# Designing an antibody Fv against a Chloroflexota UPF0033 domain-containing protein

This site on a UPF0033 domain-containing protein from Chloroflexota mixes hydrophobic side chains with charges of both signs, spread over helices, strands and loops. A binder must cover the greasy surface without burying polar groups that have no partner.

Target sequence: MDRRQSDRTYQLIGCPDFLSHRKGIPMALKQLDVRGEICPYPMMKTVQALKKLSPADQGLEVITDHAPALETIPTQAARLGYQATIEETGSPEWRITLTRS

Starting Fv: VH: QVQLQQSGPGLVKPSQTLSLTCGISGDSIGATGIFWNWLRQSPSRGLEWLGRTYYGSRWINDYAVSMKSRITINPDTSRNQFSLQLNSVTPEDTAVYYCARVALRNSGGRVARSVVWGRGTLVTVSS VL: QSVLTQPPSASGTPGQRVTISCSGSSSSLDFSIVNWYQQVPGKPPKLLIYYDSNRASGVSDRFSGSKSGTSASLAISGLQSEDEADYYCEASDPGGEVWVFGGGTKLTVL

Every structure and change in binding described here is a computer prediction, not a measurement. Numbering runs sequentially along each chain rather than by an antibody scheme. Binder residues are marked VH or VL, and unmarked residues belong to the target.

At the start, Glu71 forms a salt bridge with VH Arg113 and is surrounded by VH Leu104, VL Ile33 and VL Tyr51. The VH loops also reach Pro68, Ile86, Glu88 and Pro92, while VL Asp52 pairs with Arg79.

1. VH G109K + VL G96S replaces a CDR-H3 glycine that grazes Ala84 and Thr85 and a CDR-L3 glycine with no stable contact. Computed binding goes up, and this mutant becomes the running best. VH Lys109 lies against Gln83, and both it and VH Arg110 form backbone hydrogen bonds with Ala84, while VL Ser96 only brushes Cys39. Pairing with the target strand is the likely benefit, though neither substitution is tested alone.

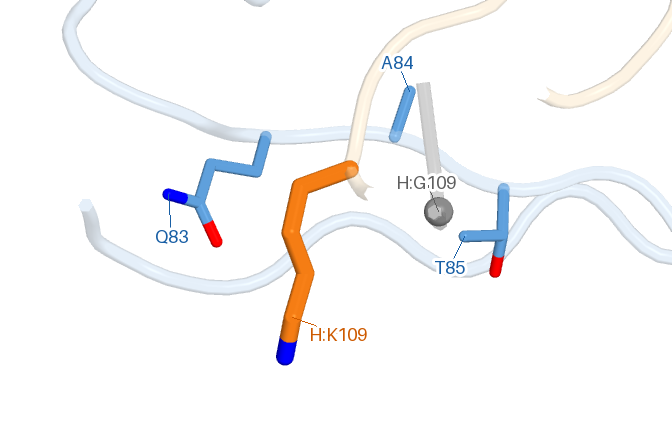
VH G109K beside Gln83, Ala84 and Thr85, with the old binder overlaid on the new pose, the old side chain gray, the new one orange and target residues blue. Only one of the repeated predictions is pictured each time, with dashes for its possible hydrogen bonds; a bond that most other predictions lack is treated as absent in the text.

2. VH R110P + VL Y51D alters the arginine whose backbone bonds to Ala84 and the CDR-L2 tyrosine that hydrogen-bonds to Glu71 and rests on Thr75. Computed binding goes down sharply, and the model finds no reliable pose. Proline lacks a backbone NH and may disrupt strand pairing, while aspartate could repel Glu71.

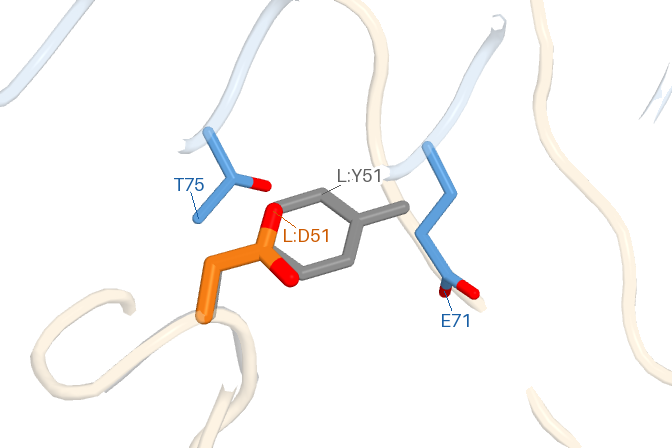
VL Y51D overlaid on the earlier pose, with Glu71 and Thr75.

3. VH G33F changes a CDR-H1 glycine in faint contact with Leu70 and Trp94. Computed binding goes up by a large margin, and the substitution is carried forward. The ring packs against Leu70, Ile86, Glu87 and Trp94, and VH Thr32 switches its hydrogen bond from Glu88 to Trp94. Phenylalanine probably covers a largely hydrophobic patch that glycine leaves open.

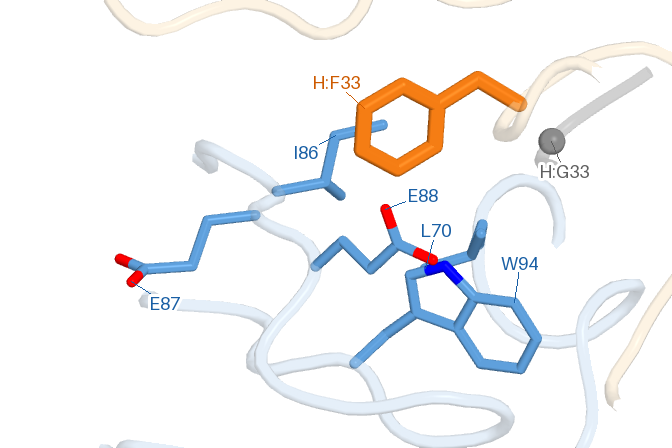
VH G33F with Leu70, Ile86, Glu87, Glu88 and Trp94.

4. VH G56R + VL D52E replaces a CDR-H2 glycine that skims Pro92 and Trp94 and lengthens the CDR-L2 acid paired with Arg79. The result is a steep fall in computed binding. With no trustworthy pose, the cause is uncertain: arginine may crowd its loop, or glutamate may misplace the charge.

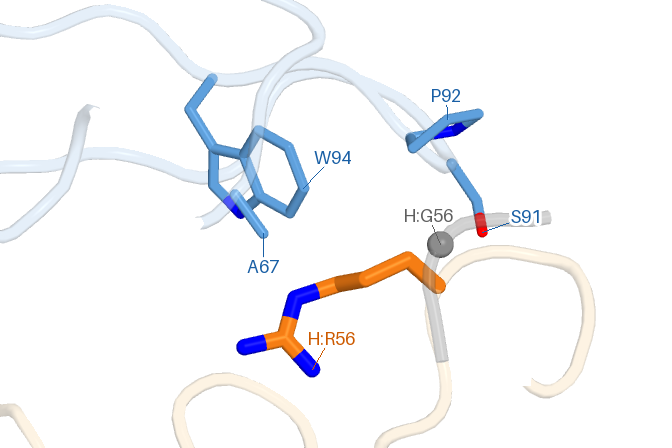
VH G56R with Ala67, Ser91, Pro92 and Trp94.

5. VH Y55H+V102I changes a CDR-H2 tyrosine that lightly touches Ser91 and a CDR-H3 valine that just reaches Glu71. Computed binding holds about level, and the running best stays. VH His55 brushes Ser91 and Trp94, and VH Ile102 has no lasting contact, so both positions seem peripheral.

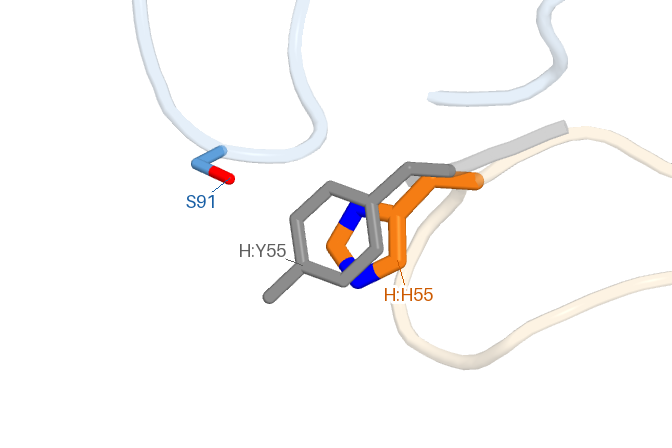
VH Y55H beside Ser91.

6. VL P94L replaces the CDR-L3 proline that rests on Met43. Computed binding goes far down. Leucine keeps Met43 and adds Thr72 and Gln76, so the contacts do not explain the loss. Proline's constrained backbone may hold the loop in a useful shape.

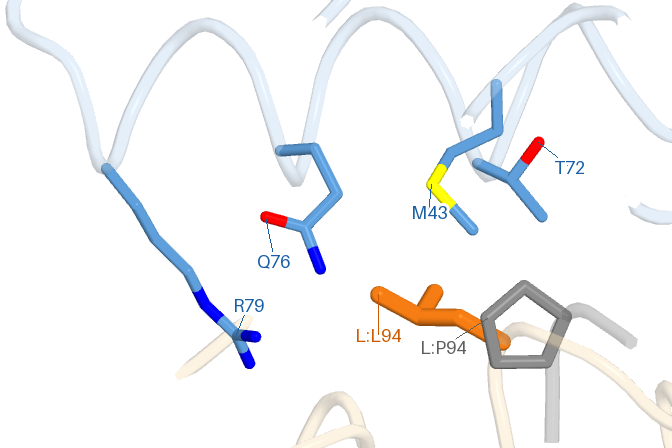
VL P94L with Met43, Thr72, Gln76 and Arg79.

7. VH F35T + VL P94F exchanges the CDR-H1 ring lying on Ala67 and Pro68, along with the same proline on Met43. Computed binding drops heavily, and the model cannot place the Fv with confidence. Lost aromatic packing in VH, a less constrained CDR-L3 or both could be responsible.

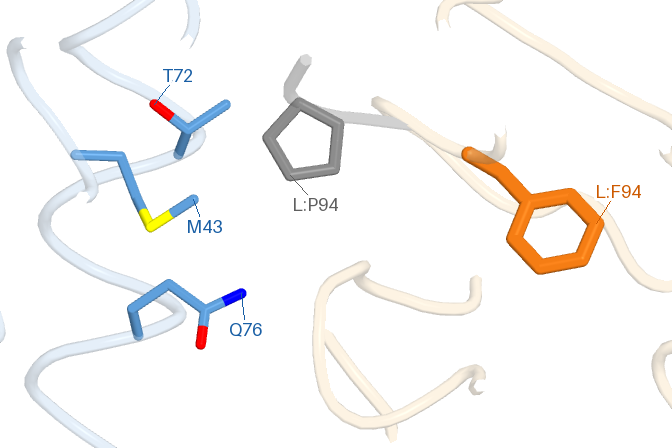
VL P94F overlaid on the earlier pose, with Met43, Thr72 and Gln76.

8. VH S57A+V111L changes a CDR-H2 serine against Pro92 and a CDR-H3 valine nestled among Pro74, Ala84 and Ile86. A large decline in computed binding follows. VH Ala57 still meets Pro92, but VH Leu111 now lies on Leu70 and Ile86. VH Thr32 loses Glu88 and Trp94, and VH Phe33 loses Glu87, which suggests that the longer leucine intrudes on the patch used by CDR-H1.

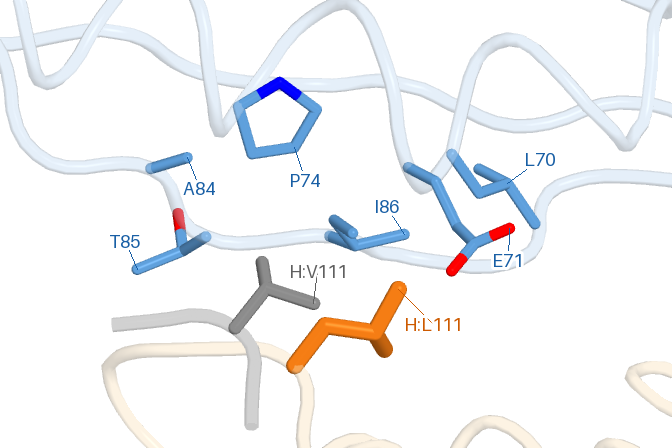
VH V111L with Leu70, Glu71, Pro74, Ala84, Thr85 and Ile86.

9. VL Y51R+G95W replaces the tyrosine on Glu71 and Thr75 and a CDR-L3 glycine that grazes Cys39 and Pro40. Computed binding goes down markedly. VL Arg51 keeps the packing but not the hydrogen bond, and forms no salt bridge despite its charge. VL Trp95 meets Pro40, while VH Phe35 loses Pro68. Either the missing bond or the added bulk may be the cost.

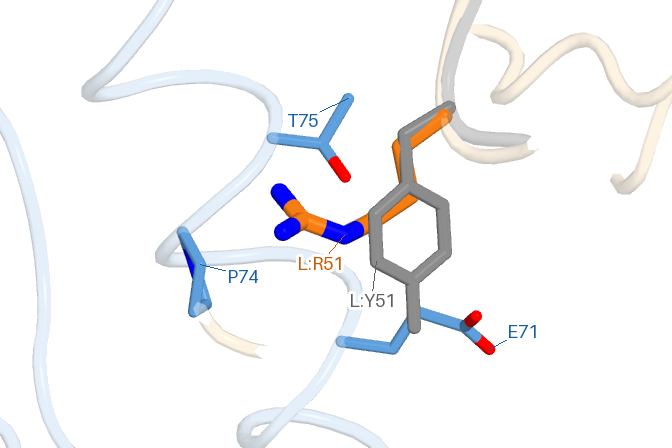
VL Y51R with Glu71, Pro74 and Thr75.

10. VL S32Y+P94A changes a CDR-L1 serine whose backbone bonds to Arg79, together with the proline on Met43. Computed binding falls far below that of the running best. VL Tyr32 retains the backbone bond, whereas VL Ala94 leaves Met43 and only skims Cys39 and Pro40. This again fits a need for proline's shape, although the tyrosine may contribute.

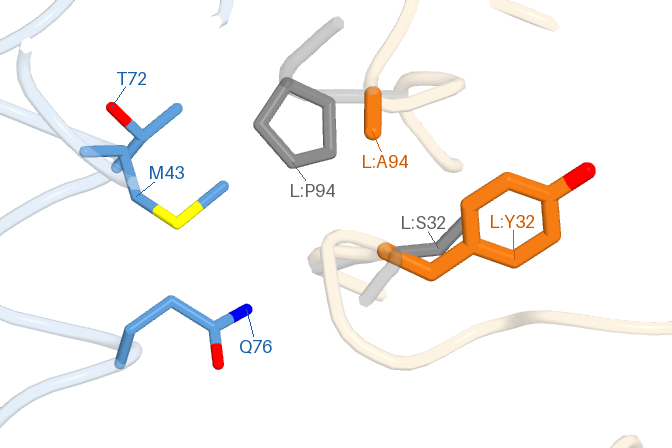
VL S32Y+P94A with Met43, Thr72 and Gln76.

11. VH N106Y + VL G95F replaces the CDR-H3 asparagine that contacts Thr85 and bonds to the Ile86 backbone, plus the glycine near Cys39 and Pro40. The pair sends computed binding steeply down. VH Tyr106 rests on Ile86 and bonds to the Leu70 backbone instead, and VL Phe95 covers Pro40 and Met43. VH Phe33 loses Ile86 and VH Thr32 loses Glu88 and Trp94, so the new contacts may displace more useful ones.

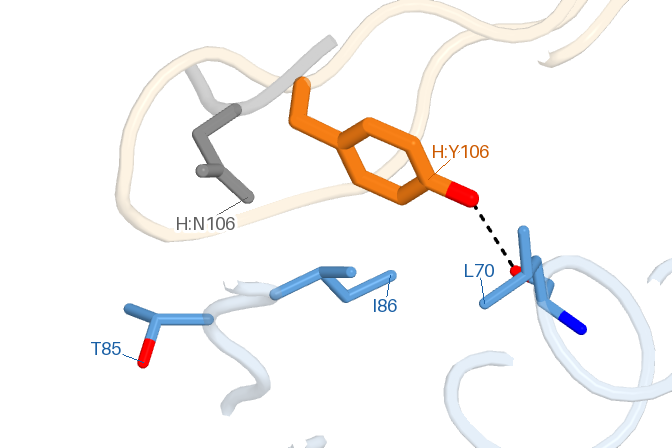
VH N106Y with Leu70, Thr85 and Ile86.

12. VL S96G+W99F returns the serine that brushes Cys39 to glycine and shrinks a CDR-L3 tryptophan with no persistent contact. Computed binding goes up, making this the running best. VL Gly96 grazes Pro68 and Thr72, and VL Phe99 grazes Glu71. Elsewhere, VH Thr32 and VH Phe33 gain contacts with Glu88, and VL Asp30 takes over a backbone bond to Gln76 from VL Phe31, though VH Phe35 loses Pro68 and VL Ser32 loses Arg79. The benefit is probably an indirect adjustment in how the Fv sits, and it cannot be assigned to either substitution.

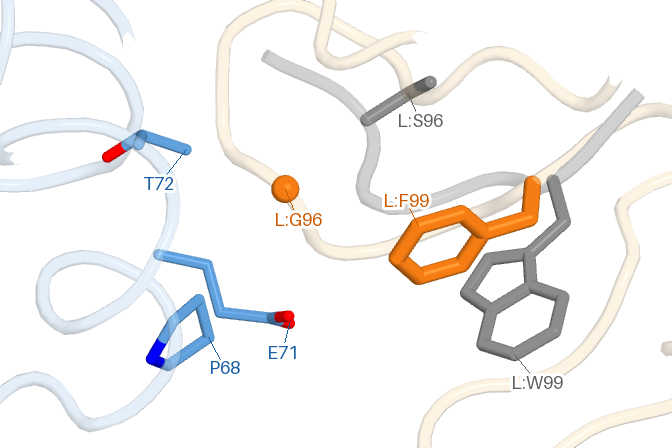
VL S96G+W99F with Pro68, Glu71 and Thr72, the old binder overlaid on the new pose.

13. VL D30W+Y51R replaces a CDR-L1 aspartate that forms a salt bridge with Arg79 and backbone bonds to Gln76 and Arg79, and the tyrosine on Glu71 and Thr75. Computed binding goes down. VL Trp30 keeps the backbone bonds but trades the salt bridge for packing, and VL Arg51 merely lies against Glu71. Losing polar partners for both target charges is a plausible cause.

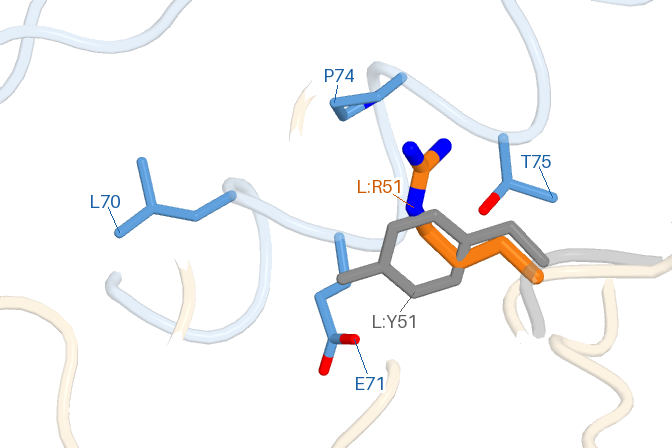
VL Y51R with Leu70, Glu71, Pro74 and Thr75.

14. VH G56S + VL F99I changes the glycine at the edge of Ser91 and Pro92 and the phenylalanine that just reaches Glu71. This mutant lowers computed binding. VH Ser56 touches the target only faintly, and VL Ile99 has no stable contact. VL regains bonds to Gln76 and Arg79, but hydrogen bonds from VH Thr32 to Glu88 and from VH Ser57 to Ser91 disappear, perhaps because the Fv shifts at the expense of VH.

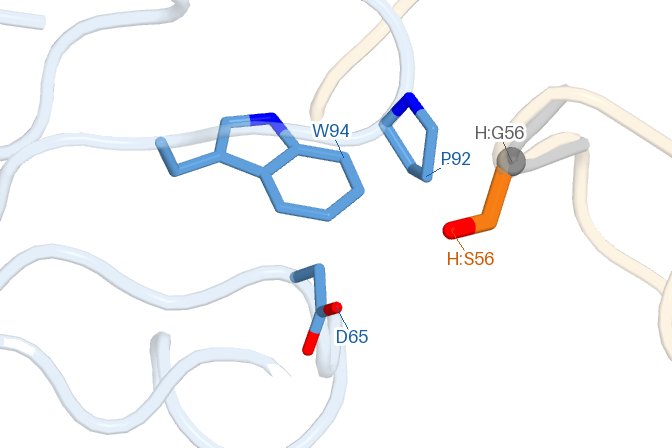
VH G56S with Asp65, Pro92 and Trp94.

15. VL F31L replaces a CDR-L1 ring that sits on Met43 and Met44. Computed binding is essentially unchanged, and the substitution is not kept. Leucine retains only Met43, suggesting that the Met44 contact adds little.

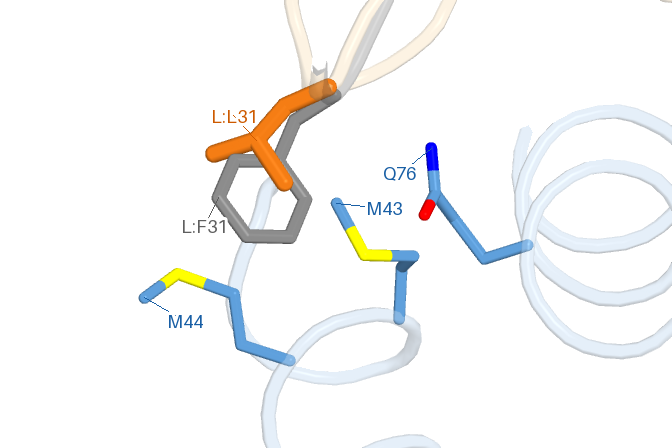
VL F31L with Met43, Met44 and Gln76.

The overall best is mutant 12, which differs from the start by VH G33F+G109K and VL W99F. Its computed binding is far above that of the starting Fv, and its interface is predicted with confidence.

Final Fv: VH: QVQLQQSGPGLVKPSQTLSLTCGISGDSIGATFIFWNWLRQSPSRGLEWLGRTYYGSRWINDYAVSMKSRITINPDTSRNQFSLQLNSVTPEDTAVYYCARVALRNSGKRVARSVVWGRGTLVTVSS VL: QSVLTQPPSASGTPGQRVTISCSGSSSSLDFSIVNWYQQVPGKPPKLLIYYDSNRASGVSDRFSGSKSGTSASLAISGLQSEDEADYYCEASDPGGEVFVFGGGTKLTVL

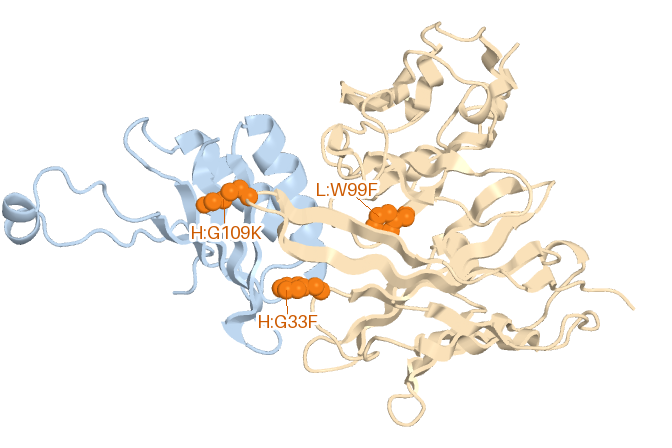
The final complex, with the target pale blue, the binder pale orange and side chains that differ from the start as orange spheres.

The predictions favor, most clearly, an aromatic side chain at VH 33 to cover Leu70, Ile86 and Trp94, with VH Thr32 hydrogen-bonding alongside. They also favor a CDR-H3 that follows the target strand, bonding to Ala84 through the backbone at VH 109 and VH 110, with a small amide at VH 106 and a compact valine at VH 111. The target's charges have polar partners in the best design: VH Arg113 and VL Tyr51 for Glu71, and VL Asp30 for Arg79. In CDR-L3, proline is preferred at VL 94, and VL Gly96 with VL Phe99 is favored as a pair. Either phenylalanine or leucine serves at VL 31.

The predictions argue against replacing VL Pro94, even when contacts are gained. Less certainly, because these substitutions come only in pairs, they disfavor losing VL Tyr51 or VH Phe35, placing proline at VH 110, enlarging VH 106 or VH 111, and adding side chains at VH Gly56 or VL Gly95. Added bulk appears useful here when it covers open surface without displacing the neighboring loops.